# Editing a nanobody against a bacterial methyltransferase

The target was a bacterial ubiquinone/menaquinone biosynthesis methyltransferase.

Target sequence, possibly a single domain: MRQPFHDIALQYDFLNDLLSFGIHRFWKRRLVAMLLKSRPQPRLVLDIATGTGDLAALFSKKVQTTSIIPLDPCSPMMDKGKLRFPHLKNWTVGRAEALPLKSKSVSIASCAFGIRNFSARKLAFQEIARVLEPGGLFGILEIHPIPAKLRYSPFRLFWNSIVPGIGMLFKQRAAYEYLRDTGAGFISSEDMVKELAYAFKLKTHKKLLAGGLVSLMVFERINEPENNDE

Starting nanobody, numbered sequentially rather than by an antibody scheme: QVQLVESGGGLVQPGGSLRLSCVDSRSISSDDVLNWYRQAPGKERELVAALVEGGRTLYADSVKGRFTISRDNAKNTVYLQMRDLKPEDTAVYYCNLRDDRGNPVAPWGQGTQVTVSS

All structures and binding effects here were computed and would need testing by experiment.

## Design 1: L to F at position 58

The nanobody's L58, in CDR2, rested against target A98 and L99. The edit was expected to reduce affinity relative to the starting design. No reliable complex emerged, perhaps because the rigid ring fitted less readily than leucine.

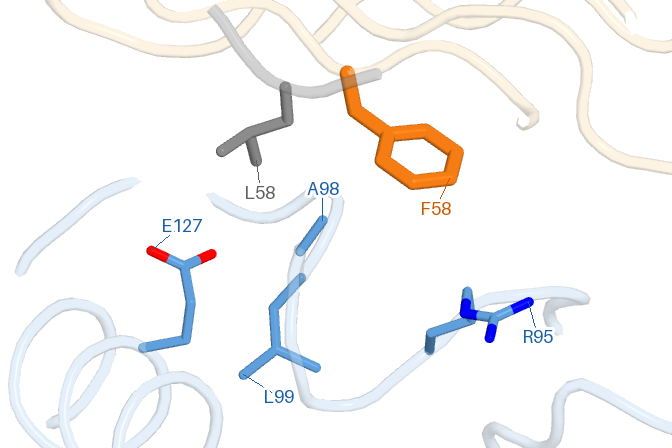
L to F at position 58, with the old side chain gray, the new one orange, and target R95, A98, L99 and E127 blue. Dashes in these pictures mark polar contacts in a single prediction; a bond that most other predictions lack is treated as absent in the text.

## Design 2: R to V at position 101, N to S at position 103

In CDR3, R101 lay against the like-charged target R43, and its backbone hydrogen-bonded to target S67. N103 hydrogen-bonded to target S67 and N90. Reduced affinity was predicted for the pair. The binding geometry was uncertain, though both shorter side chains may have lacked reach.

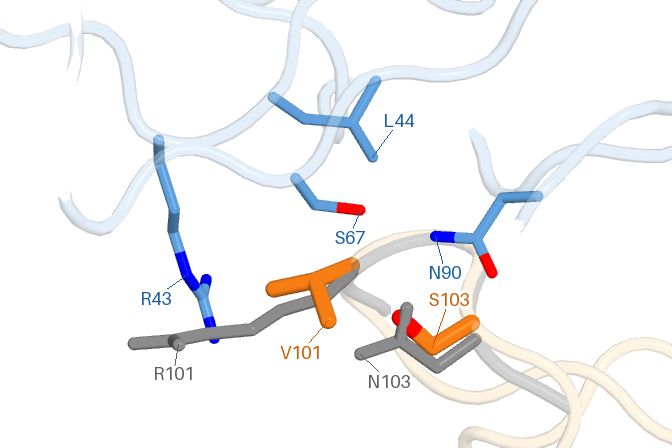
R to V at position 101 and N to S at position 103, near target R43, S67 and N90.

## Design 3: D to F at position 31, V to W at position 33

In CDR1, D31 formed a salt bridge with target K102, while V33 touched target P100, L101 and K102. Together the edits were expected to reduce affinity sharply. The nanobody could not be placed reliably, and either lost charge or added bulk could have been responsible.

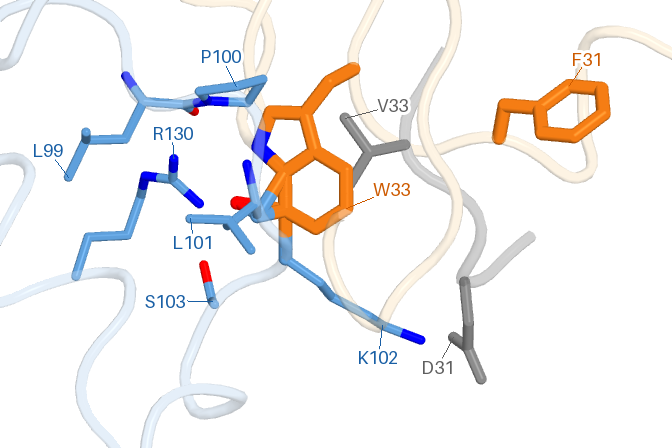
D to F at position 31 and V to W at position 33, near target P100, L101 and K102.

## Design 4: D to P at position 100

D100 in CDR3 made a salt bridge with target R43. Predicted affinity fell steeply, with no dependable structure. Proline removed the negative charge and may also have distorted the loop.

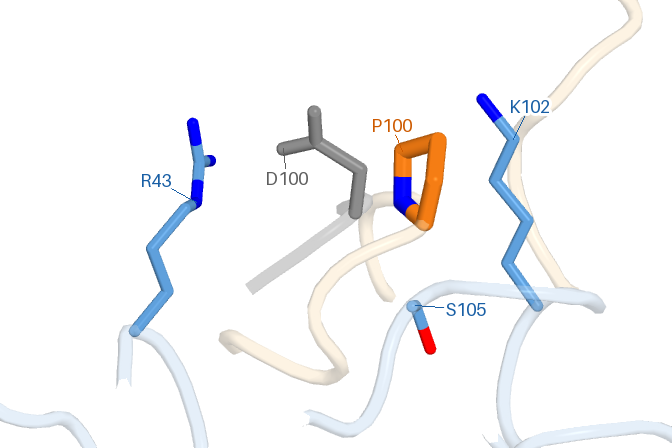
D to P at position 100, overlaid on the earlier pose near target R43, K102 and S105.

## Design 5: R to L at position 101

This edit changed only R101, the binder's contact with target R43 and S67. It was expected to reduce affinity, and the new contacts were unresolved. Arginine's length or polarity may have outweighed any repulsion from target R43.

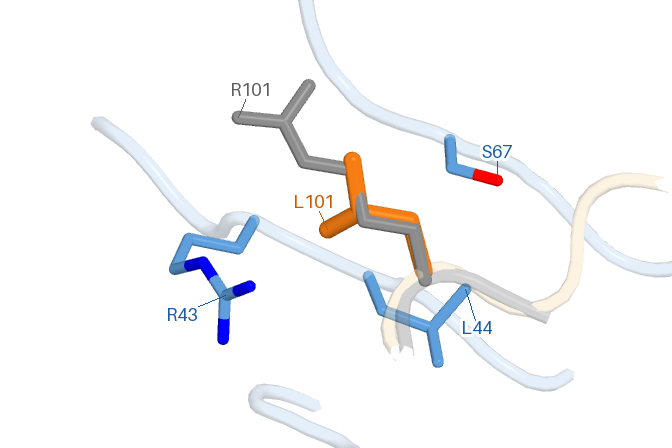
R to L at position 101, near target R43, L44 and S67.

## Design 6: R to I at position 56

R56 in CDR2 formed a salt bridge with target E127 and lay against the positively charged target R130. A large reduction in affinity was predicted. No trustworthy pose resulted, but a short, branched hydrocarbon plausibly suited this charged patch poorly.

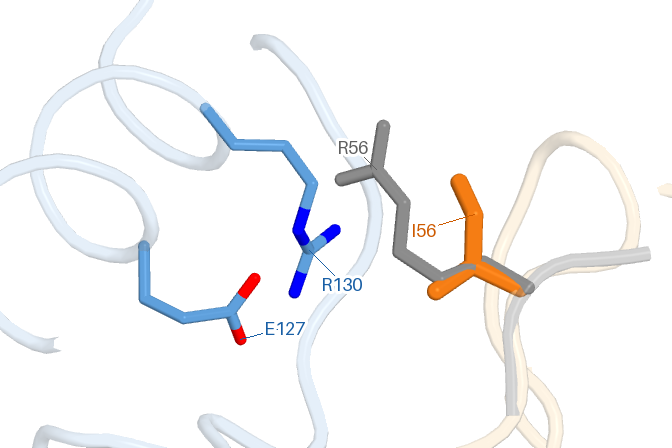
R to I at position 56, overlaid on the earlier pose near target E127 and R130.

## Design 7: V to I at position 52, P to S at position 104

V52 in CDR2 grazed target L99, L101 and R130, and P104 in CDR3 grazed target N90. The pair was expected to enhance affinity, and this design replaced the starting one as the current lead.

I52 added light contact with target K102 and S103, S104 stayed near target N90, and the binder's R56 lost its salt bridge to target E127. Isoleucine's extra carbon or a freer CDR3 backbone may have helped, but neither edit was tested alone.

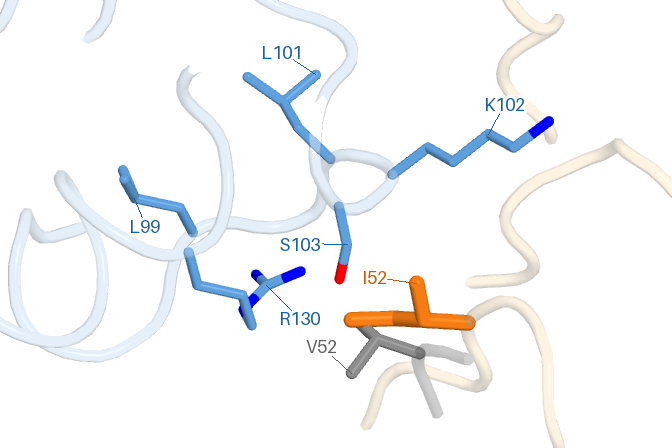
V to I at position 52, near target L99, L101, K102, S103 and R130.

## Design 8: E to S at position 53, R to A at position 101

E53 in CDR2 touched target K102 and hydrogen-bonded to target S103. The binder's R101 hydrogen-bonded to target T65 and S67. Affinity was predicted to drop far below that of the current lead. The pose was unclear, but shortening both side chains probably cost polar contacts in two loops.

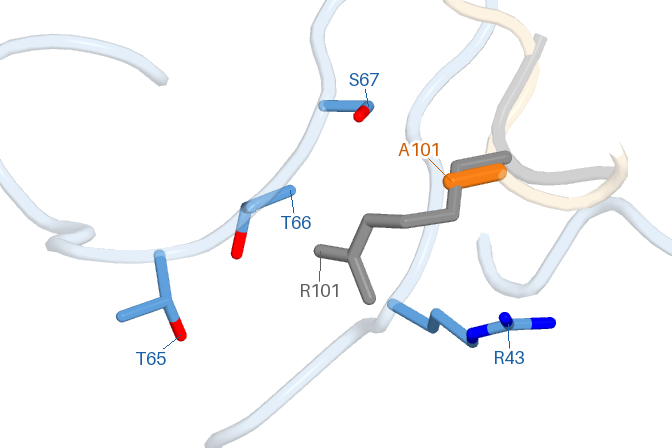
R to A at position 101, near target R43, T65, T66 and S67.

## Design 9: L to F at position 58

In the current lead, L58 leaned on target A98. Phenylalanine was again expected to reduce affinity. F58 held no consistent contact, and framework L47 lost its packing against target P100, suggesting that the ring disturbed the neighbouring fit.

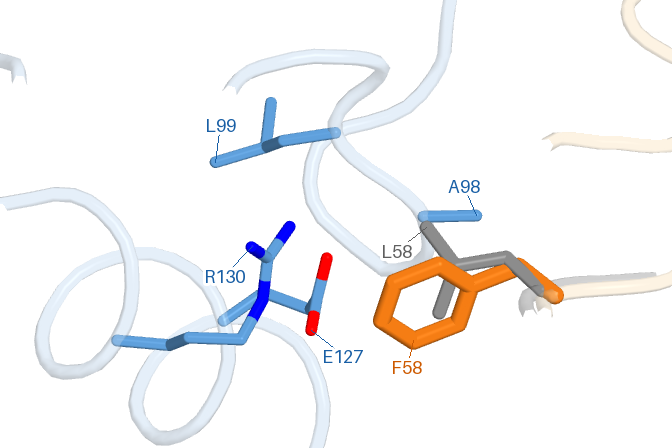
L to F at position 58, near target A98, L99, E127 and R130.

## Design 10: V to I at position 33, R to I at position 98

The binder's V33 sat against target L101 and K102, while R98 in CDR3 hydrogen-bonded to target T92. Much weaker binding was predicted, without a credible complex. Isoleucine could not supply arginine's side-chain hydrogen bonds, although crowding at position 33 was also possible.

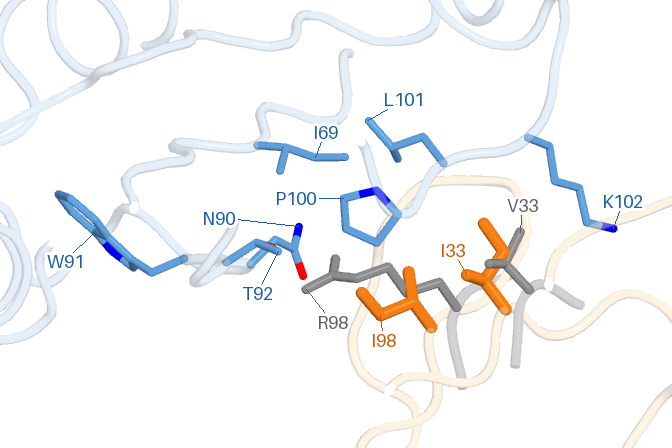
V to I at position 33 and R to I at position 98, near target T92, L101 and K102.

## Design 11: N to Y at position 103

The binder's N103 hydrogen-bonded to target S67 and N90. The edit was expected to reduce affinity. Y103 touched both residues but bonded to neither, a loss that apparently outweighed the restored salt bridge between binder R56 and target E127.

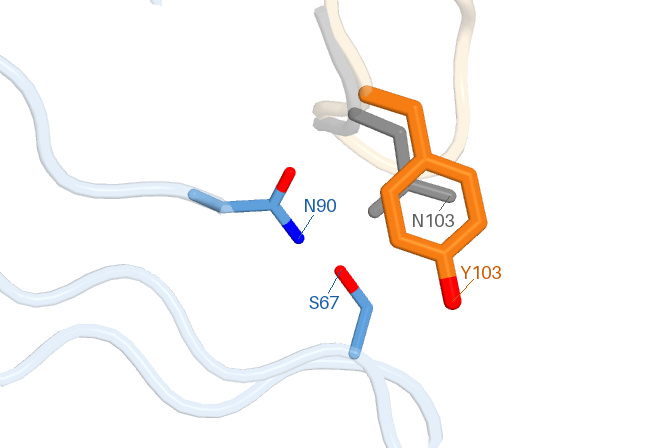
N to Y at position 103, near target S67 and N90.

## Design 12: R to S at position 56

The current lead's R56 lay against target R130 without bridging to target E127. Serine greatly reduced predicted affinity and left the pose unsettled. Arginine therefore seemed to offer more than a salt bridge, perhaps packing along its long side chain.

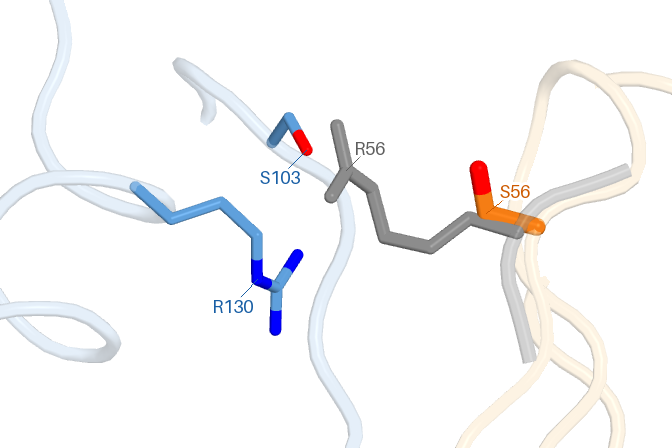
R to S at position 56, overlaid on the earlier pose near target S103 and R130.

## Design 13: N to Q at position 103

This edit lengthened the amide side chain that hydrogen-bonded to target S67 and N90. Enhanced affinity was expected, and the design became the current lead. Q103 kept the bond to target S67 and nestled against both residues, while binder R101 gained packing against target S67. Unlike tyrosine, glutamine added contact while retaining a hydrogen bond, which may explain the difference.

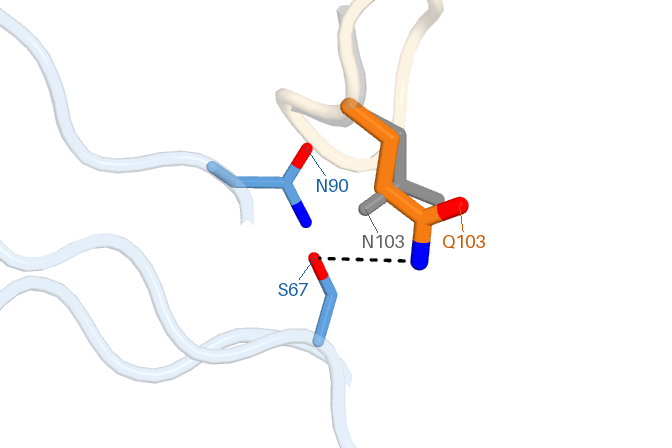
N to Q at position 103, near target S67 and N90.

## Design 14: R to Q at position 56

The binder's R56 still rested on target R130. Glutamine was expected to reduce affinity markedly. Q56 only brushed target S103, E127 and R130, suggesting that polarity could not replace arginine's reach.

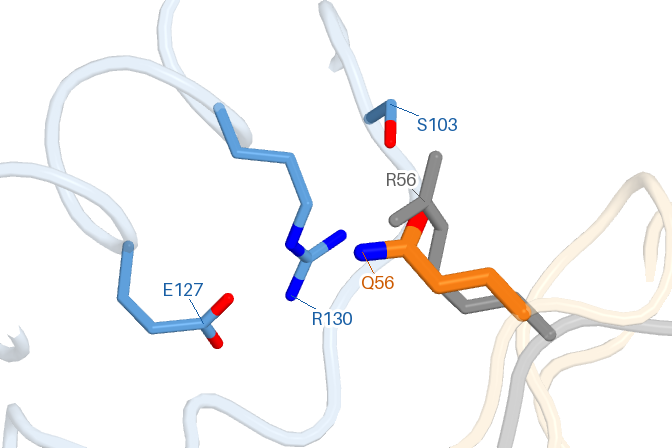
R to Q at position 56, near target S103, E127 and R130.

## Design 15: R to K at position 98, G to I at position 102

In CDR3, R98 hydrogen-bonded to target T92, and G102 skimmed target L44, I69 and L101. Predicted affinity dropped heavily, and no convincing pose remained. Lysine kept the charge, so arginine's lost bonding geometry or the bulk at position 102 may have been the cause.

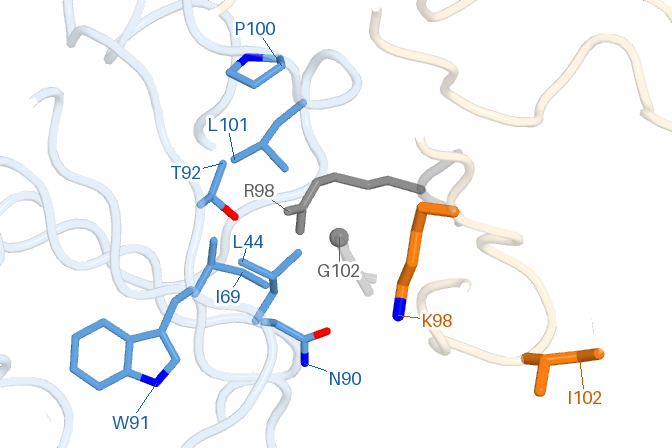
R to K at position 98 and G to I at position 102, overlaid on the earlier pose near target L44, I69, T92 and L101.

## Design 16: N to I at position 35

N35 in CDR1 made only glancing contact with target P100. The edit was expected to enhance affinity and was carried into the current lead. I35 settled against that proline, whose nonpolar ring probably suited a hydrocarbon better than an amide.

Elsewhere, binder D31 and I52 gained contacts with target K102, and binder R98 hydrogen-bonded to the backbone of target W91. Packing against target L101 and S75 was lost, as was a backbone hydrogen bond from binder D100 to target R43.

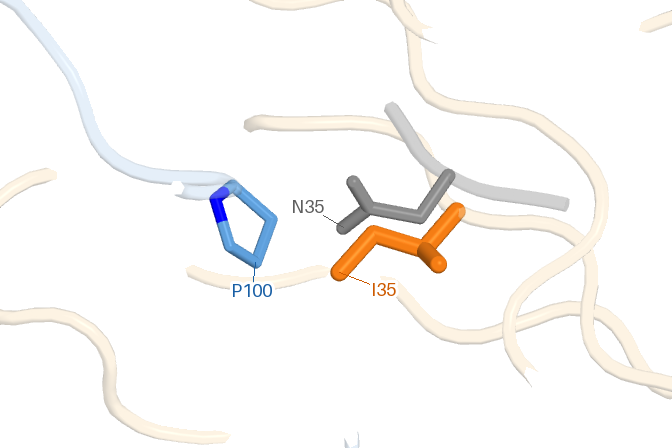
N to I at position 35, near target P100.

## Design 17: G to S at position 102

The binder's G102 lightly touched target L44, I69, N90 and L101. A severe loss of affinity was predicted, with no reliable placement. The loop may have needed glycine's flexibility or lacked room for a side chain.

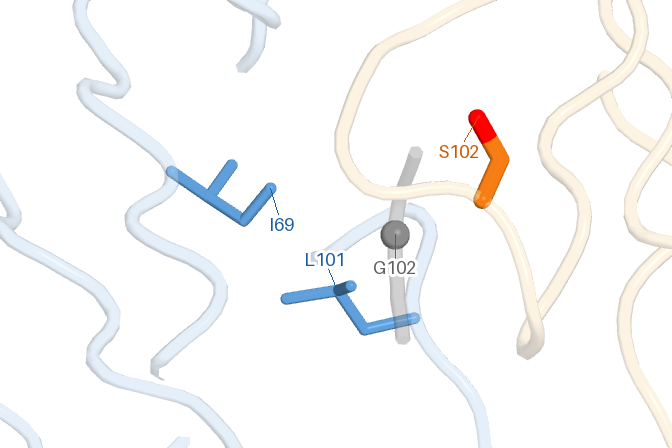
G to S at position 102, overlaid on the earlier pose near target I69 and L101.

## The final design

Design 16 was the best overall, carrying I35, I52, Q103 and S104. Its interface was modelled with confidence, and its edits together were expected to enhance affinity greatly over the start.

Final sequence: QVQLVESGGGLVQPGGSLRLSCVDSRSISSDDVLIWYRQAPGKERELVAALIEGGRTLYADSVKGRFTISRDNAKNTVYLQMRDLKPEDTAVYYCNLRDDRGQSVAPWGQGTQVTVSS

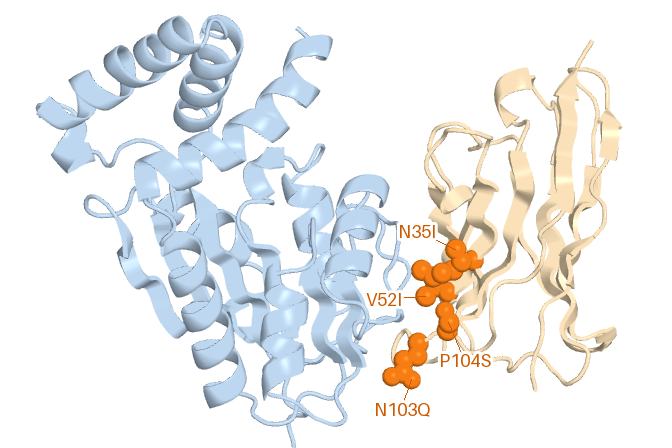
The final complex, with the target pale blue, the nanobody pale orange, and side chains that differ from the start as orange spheres.

## What this target wants from a binder

The predictions favored aliphatic side chains around target A98 and P100, supplied by binder I35, L47, I52 and L58. The unedited framework Y37 hydrogen-bonded to the backbone of target V93.

Polar groups carried much of the remaining interface: binder E53 met target S103 and R130, R98 met target W91 and T92, D100 paired with target R43, and Q103 bonded to target S67. Arginine was favored at binder positions 56 and 101 despite positive neighbours.

The predictions argued against aromatic rings at binder positions 58 and 103, shorter side chains at 56 and 101, proline at 100, and replacing G102. Edits at 31, 33, 53 and 98 fared poorly but came only in pairs, so their individual roles remained uncertain.